Substitutions in a minibinder against a bacterial DUF6036 protein

The starting design is a helical minibinder of 72 residues, and the prediction cannot place it with confidence anywhere on its target, a bacterial DUF6036 domain-containing protein. Nothing here is measured; every structure and every effect is computed.

Target sequence: MSVFEPIFQILNTAGVRYVVVGGLATVLHGYARLTADVDLAVDLAPEEAIKMIRTLVANGFRPQVPVPPEAFADPEVREVWLRDKHMLAFSLVDQVNPMRVVDLLLKPDVSFDDLLARSEEVALNNTTVRIASVEDLIVLKRHAGRPQDLADIEQLEAIRRRKGSL

Starting design: MVEAAVELFKGMNDEEFMGETRDTLEKMLSRLKMIDTPEAKEDARIVKMALDGKLNEEVKKKVIKTIKKFFL

This is the structural model for those sequences.
Amino acid sequence: MSVFEPIFQILNTAGVRYVVVGGLATVLHGYARLTADVDLAVDLAPEEAIKMIRTLVANGFRPQVPVPPEAFADPEVREVWLRDKHMLAFSLVDQVNPMRVVDLLLKPDVSFDDLLARSEEVALNNTTVRIASVEDLIVLKRHAGRPQDLADIEQLEAIRRRKGSL
Amino acid sequence: MVEAAVELFKGMNDEEFMGETRDTLEKMLSRLKMIDTPEAKEDARIVKMALDGKLNEEVKKKVIKTIKKFFL
Repeated sequence: MSVFEPIFQILNTAGVRYVVVGGLATVLHGYARLTADVDLAVDLAPEEAIKMIRTLVANGFRPQVPVPPEAFADPEVREVWLRDKHMLAFSLVDQVNPMRVVDLLLKPDVSFDDLLARSEEVALNNTTVRIASVEDLIVLKRHAGRPQDLADIEQLEAIRRRKGSL
Repeated sequence: MVEAAVELFKGMNDEEFMGETRDTLEKMLSRLKMIDTPEAKEDARIVKMALDGKLNEEVKKKVIKTIKKFFL
């Protein structure tokens, strides 16, 4: 977890609004598996989206694709990316450690406000991280439907049963 | 969490290990190929050996060390 913890320290210190989704959120709910990326749902309101981008850029992240980072904050640009390039996430790569990749979701199937309202806070060694609920992760993974997502759903359902019996 | 996953990997047989790690190892290999250092080239070589089906106890130990290096 130490490779990803600095990302959350940076975002939390800057006051950026986010909810972790995807594989890392599943791991943080208690399912032990390896995950390589940080998948974030972001408040896509222009002022909040630009705050996320500027925070990441100030800390050495650059877009994986050769576009201005601020393009992410423009909803018309995001729509072109979704429609014409079939892009589901905007990836930024840490220029110091290229294993550190942050994926910002362009259009999550659950709205950011709903994700945030149901989100949980989990303690790491030196900071906290906000993660999507088990229920919302299941929704997002069912829509994605890849083999790993289906395996993750099985584990998330097991987690939900354990929480329900406590 | 990564540390808990690493301990589980040490207990897996080779087939279980590759089943749990292949997707991540492929991402690691792709990213390591973009880094032009002797260390990254050696790490890439080790990861590629595992992906090419050349996993044994020595290769597995080195792959786990590489995973810890980037995710611990």

Each variant is made from the working design, meaning the best one so far, and is compared with it. Substitutions are always in the binder, and they carry forward only when the variant improves on the working design. Residues of the target are marked as such.

1. Predicted engagement of the target by the L8->V, R31->K variant wanes. Binder position 8, in helix 1, gets a shorter, branched side chain, and position 31, in helix 2, keeps its positive charge but loses the guanidinium group. Neither design has a reliable placement, so contacts cannot explain the difference. The starting design remains the working design.

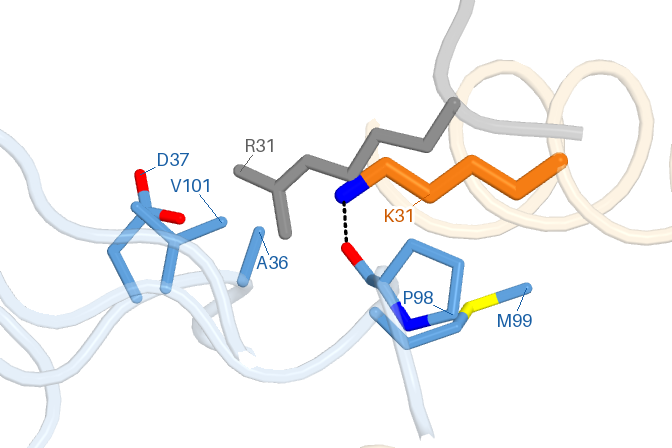
R31->K with target A36, D37, P98, M99 and V101; in the close-ups the old side chain is gray, the new one orange and the target's residues blue. Dashes in these pictures mark polar contacts in a single prediction; the discussion ignores those that don't recur across predictions.

2. The M1->S, F70->R variant is built from the starting design, and it is predicted to be by far the stronger binder. The complex now takes a definite arrangement. S1, at the binder's N-terminus, grazes target V27, Y31, A32 and R33, while R70 in helix 4 lies against target M99. Two hydrophobic side chains have become polar together, so neither substitution can take the credit alone. This variant becomes the working design.

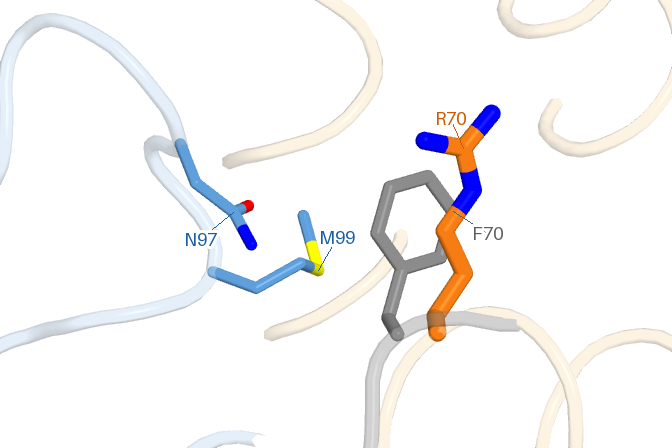
F70->R beside target N97 and M99.

3. F9->D with R31->K is expected to disfavor complex formation strongly. In the working design, F9 in helix 1 rests on target L34. Binder R31 forms a salt bridge with target D37, hydrogen bonds to the backbone of target A36 and M99, and lies along target P98, M99 and V101. The variant has no dependable placement. A charge facing a leucine could be to blame, as could the loss of the arginine's network. Both substitutions are dropped.

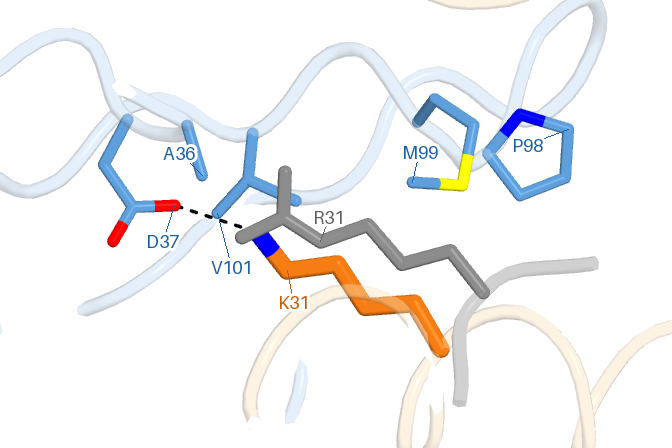
R31->K among target A36, D37, P98, M99 and V101.

4. Introduced into the working design, D23->N and L72->D produce essentially no net change in predicted binding. Position 23, in helix 2, has no lasting contact with the target as either residue. The binder's last residue, 72, hydrogen bonds to target S2 through its backbone before and after, which may be why its side chain can change. Binder K27 gains contact with target D37, to no evident benefit. The working design stays.

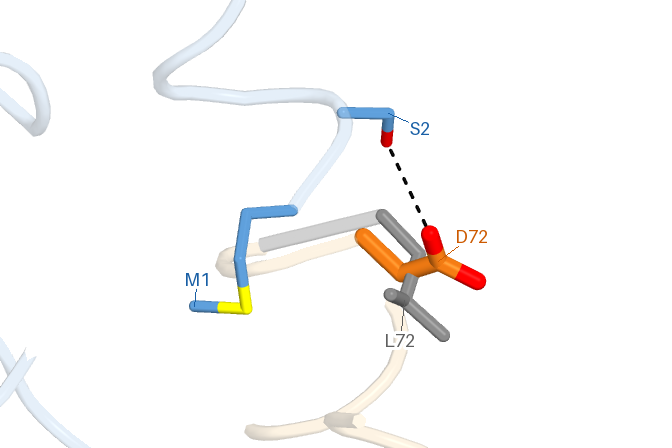
L72->D near target M1 and S2.

5. Modelled engagement of the target by the L32->V, F71->V variant falls sharply. Binder L32 in helix 2 and F71 in helix 4 both meet target M99, and F71 also reaches target F4 and A36. With the two valines, the binder has no clear position. Valine is still hydrophobic, so lost reach or its poorer fit to a helix is a plausible cause. Neither is kept.

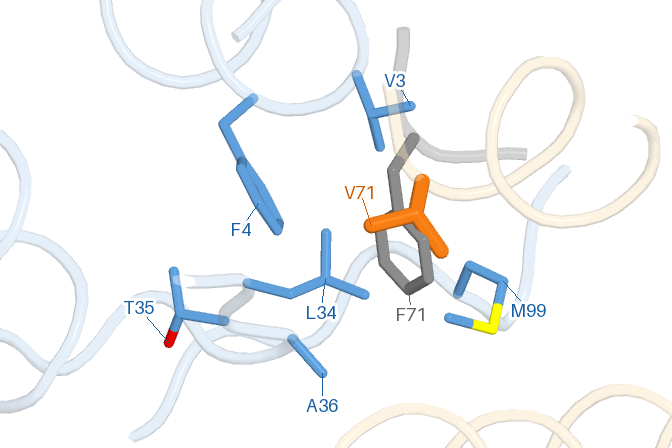
F71->V with target V3, F4, A36 and M99 among the residues drawn.

6. Built from the working design, the I67->M variant is predicted to be a much weaker binder. I67, in helix 4, touches target L34, and with methionine there the complex no longer settles into a trustworthy arrangement. The two side chains are similar in size and both nonpolar, which suggests that the branched, less flexible shape of isoleucine is what suits this spot. I67 stays.

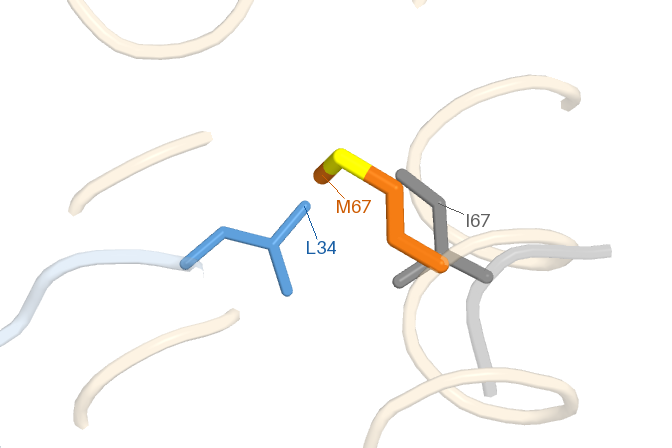
I67->M next to target L34.

7. R31->K, now on its own, is predicted to disfavor complex formation heavily. The lysine variant cannot be placed with confidence. Lysine could in principle still pair with target D37, but its single amino group is a poor substitute for the broad guanidinium, which can also reach the backbone of target A36 and M99. Charge alone appears insufficient, and this substitution could by itself account for variant 3. R31 is retained.

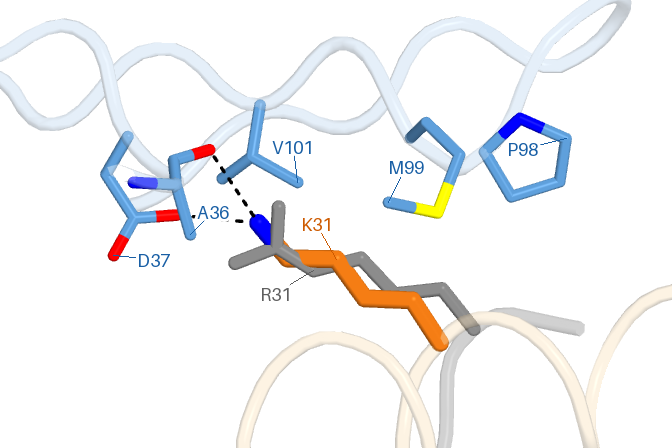
R31->K alone, with target A36, D37, P98, M99 and V101.

8. Introduced into the working design, M34->H and L72->H produce a loss in computed binding. Binder M34, in helix 2, spans target V93 and P98, whereas the more polar histidine reaches only the proline. H72 keeps its backbone hydrogen bond to target S2 and adds one to the backbone of target V3. The lost hydrophobic contact is the likelier cause, though it is not tested alone. The pair is set aside.

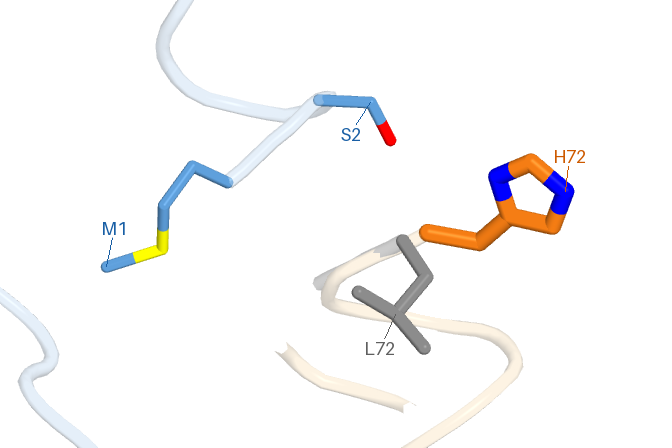
L72->H near target M1 and S2.

9. Predicted engagement of the target by the F71->G variant weakens. The ring that lies against target F4, A36 and M99 is removed, and glycine only brushes target V3. Nearby contacts shift: binder R70 leaves target M99, binder L72 meets it, and binder R31 settles against target A36. These adjustments apparently do not replace the ring, and glycine may also loosen helix 4. F71 stays.

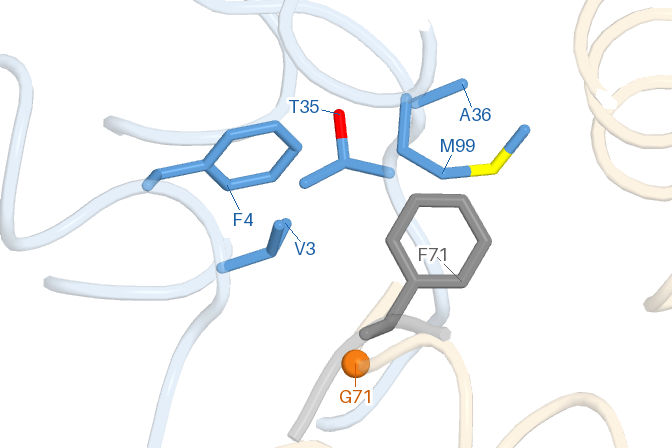
F71->G with target V3, F4, T35, A36 and M99.

10. The T24->F variant, built from the working design, is modelled as a far stronger binder. Threonine at this helix 2 position touches only target L34, while phenylalanine extends across target L34, T35 and A36. Target A36 also gains packing from binder R31 and loses it from binder F71. The improvement belongs to this one substitution, probably because the ring covers more of the target loop. This is the new working design.

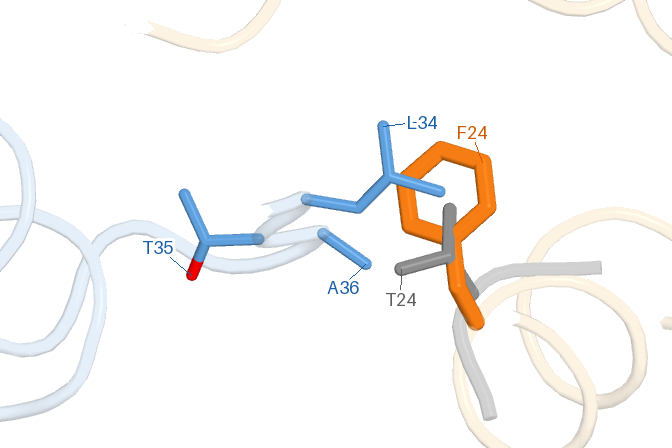
T24->F against target L34, T35 and A36.

11. L32->A is expected to disfavor complex formation severely. The binder's leucine presses on target M99, and cutting it back to a methyl group leaves no reliable placement. Alanine suits a helix well, so missing hydrophobic bulk is the more natural explanation, and it agrees with the result for valine in variant 5. L32 is retained.

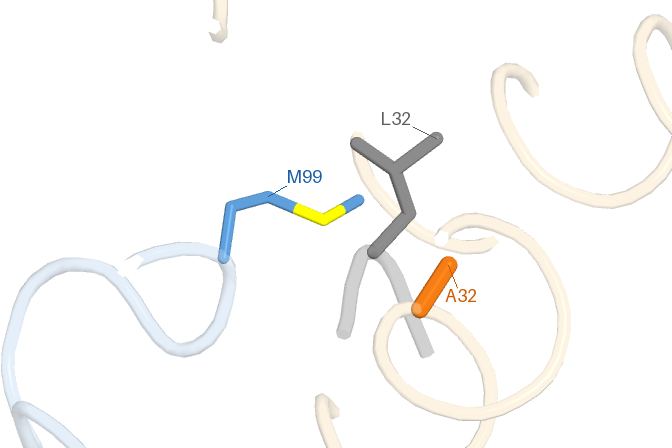
L32->A next to target M99.

12. Introduced into the working design, F24->S and M34->V produce a large loss in predicted binding. S24 touches target L34 and hydrogen bonds to its backbone, but no longer covers target T35 and A36. Binder V34 keeps target P98 and loses V93. Elsewhere, binder A5 leaves target R33, and binder F71 moves from target V3 and F4 to L34 and A36. A new hydrogen bond seems poor payment for so much lost packing. Neither substitution is kept.

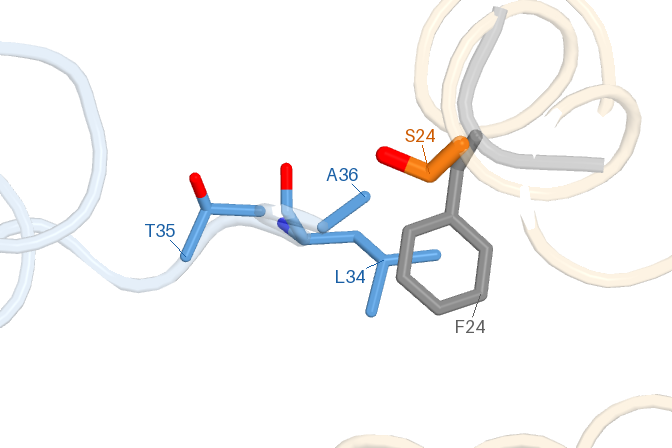
F24->S against target L34, T35 and A36.

13. Computed engagement of the target by the V2->M, A4->R variant intensifies. Both original residues, in helix 1, only skim the target. M2 now lies on target L34 and T35, while R4 rests on target A32 and hydrogen bonds to the backbone of target G30. Binder S1 also gains a backbone-to-backbone hydrogen bond with target Y31. The longer side chains plausibly seat this end of the helix against the loop. Both enter the working design.

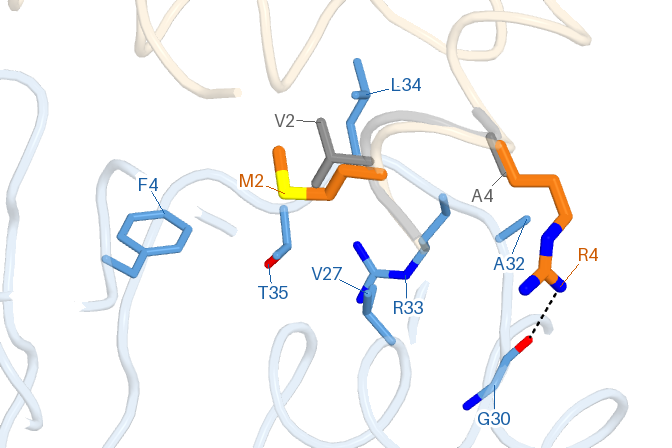
V2->M and A4->R with target F4, V27, G30, A32, R33, L34 and T35.

14. The A5->F, R70->Y variant is built from that design, and it is predicted to be the weaker binder. In helix 1, A5 touches target R33, and F5 spreads to target A32 and L34 as well. Y70 meets target M99 as the arginine does, and binder M28 joins it. However, the hydrogen bond from S1 to target Y31 disappears. The ring at position 5 may displace the N-terminus, but the contacts do not settle the cause. The working design stays.

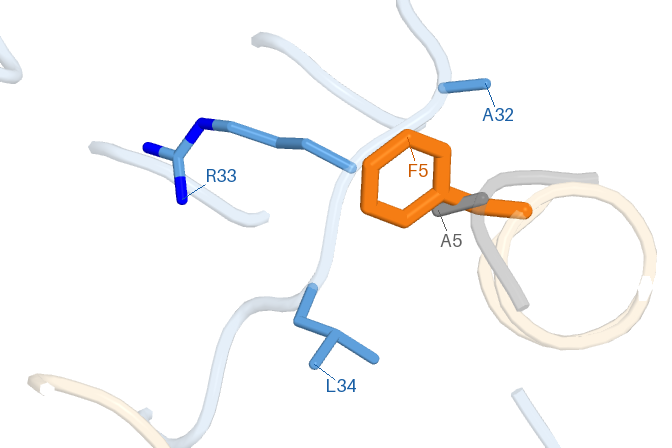
A5->F beside target A32, R33 and L34.

15. R4->A with V59->I is predicted to leave complex formation about as it is. Position 59, in helix 4, makes no consistent target contact either way. A4 gives up the hydrogen bond to target G30 and only grazes target A32. That this costs so little suggests that M2 supplies much of the gain in variant 13, provided I59 is neutral. The working design keeps R4 and V59.

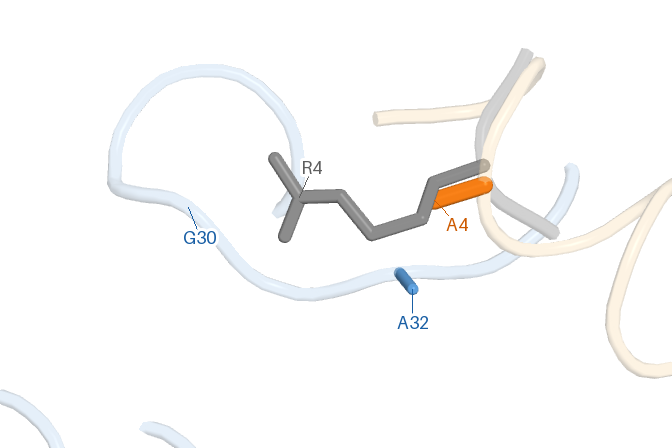
R4->A near target G30 and A32.

16. Introduced into the working design, F9->Y and F71->M produce little net change in modelled binding. Y9 holds the contact with target L34, and M71 keeps target V3, F4 and M99 while losing A36. Hydrogen bonds from binder S1 to target Y31 and from binder R31 to target M99 also go, so neither seems indispensable. Both new side chains are large and can presumably do similar packing. Neither is carried forward.

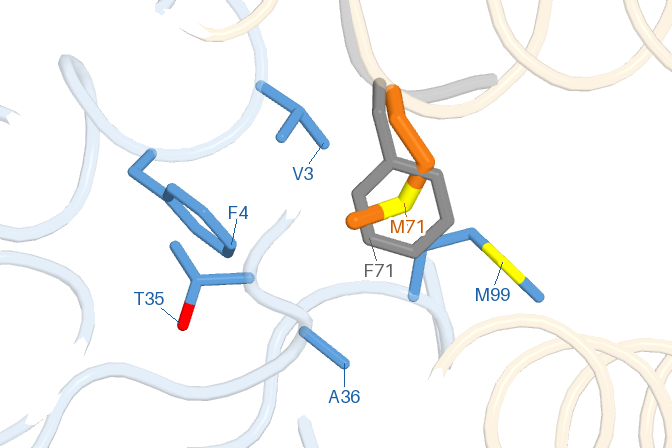
F71->M with target V3, F4, T35, A36 and M99.

17. Predicted engagement of the target by the F24->Q, R31->Q variant drops steeply, and its position on the target becomes uncertain. One glutamine replaces the ring covering target L34, T35 and A36, and the other removes the charge that pairs with target D37. Earlier variants show that both positions are sensitive, so either substitution might suffice. F24 and R31 stay.

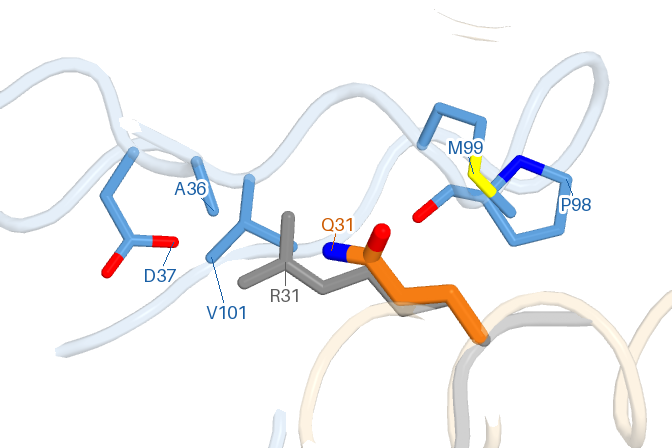
R31->Q, with the variant laid onto the earlier design's pose, beside target A36, D37, P98, M99 and V101.

18. Built from the working design, the F9->L, F71->W variant is predicted to be neither clearly stronger nor weaker. L9 still meets target L34, as binder A5 now does too. W71 retains target V3, F4, A36 and M99 and adds a backbone-to-backbone hydrogen bond with target V3. As in variant 16, these two positions appear to need hydrophobic bulk more than one exact shape. The working design is unchanged.

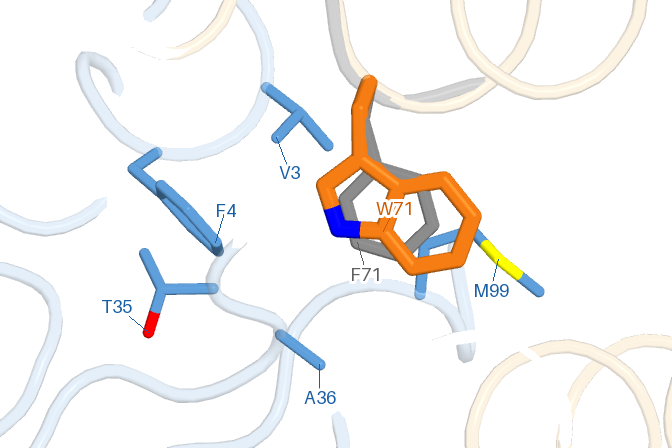
F71->W with target V3, F4, T35, A36 and M99.

19. R4->E with K27->E is expected to disfavor complex formation. E4 loses the hydrogen bond to target G30 and scarcely reaches target A32. In helix 2, E27 still touches target A36, but the lysine's salt bridge with target D37 gives way to two negative charges close together. Since alanine is tolerated at position 4, this repulsion is the likelier cause, although E4 may contribute. Both are dropped.

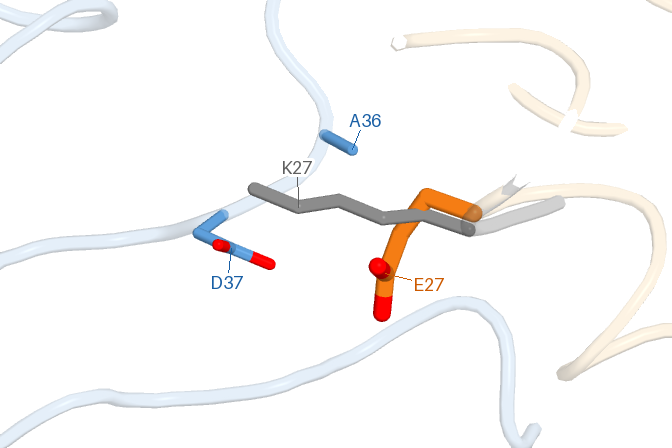
K27->E beside target A36 and D37.

The best design overall is variant 13, which carries M1->S, V2->M, A4->R, T24->F and F70->R. It is predicted to bind far better than the starting design, and its interface is modelled with confidence.

Final design: SMERAVELFKGMNDEEFMGETRDFLEKMLSRLKMIDTPEAKEDARIVKMALDGKLNEEVKKKVIKTIKKRFL

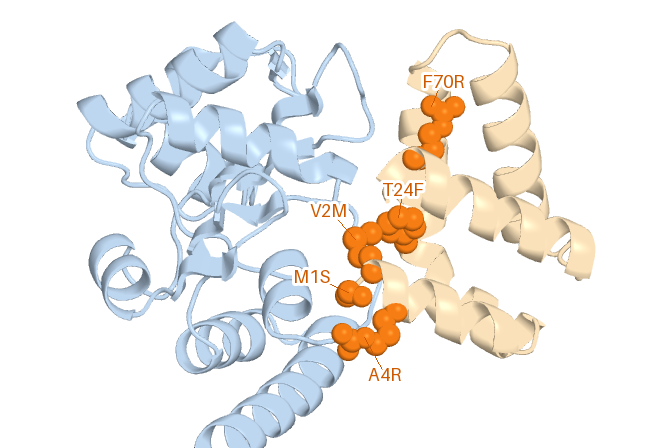
The whole final complex, with the target pale blue, the binder pale orange and the side chains that differ from the start as orange spheres.

The predictions favor a binder that covers the target loop from G30 to D37, together with the patch around target P98 and M99 and the target's N-terminal V3 and F4. At the polar center they favor arginine at binder position 31, which engages both target D37 and the nearby backbone, with a positive neighbor such as K27.

Around that center they favor hydrophobic packing. Target L34 is met by binder F24, I67, M2 and a sizeable residue at position 9 (F, Y or L). Target M99 is met by binder L32 and a large nonpolar residue at position 71 (F, M or W), while binder M34 spans target V93 and P98. Binder S1 and R70 are favored as a pair, and positions 4, 23, 59 and 72 appear to allow some freedom.

The predictions argue against lysine at binder position 31, methionine at 67, and small side chains at 24, 32 or 71. With less certainty, because the evidence comes from paired substitutions, they also argue against a negative charge facing target D37, histidine or valine at binder position 34, and a bulky ring at position 5.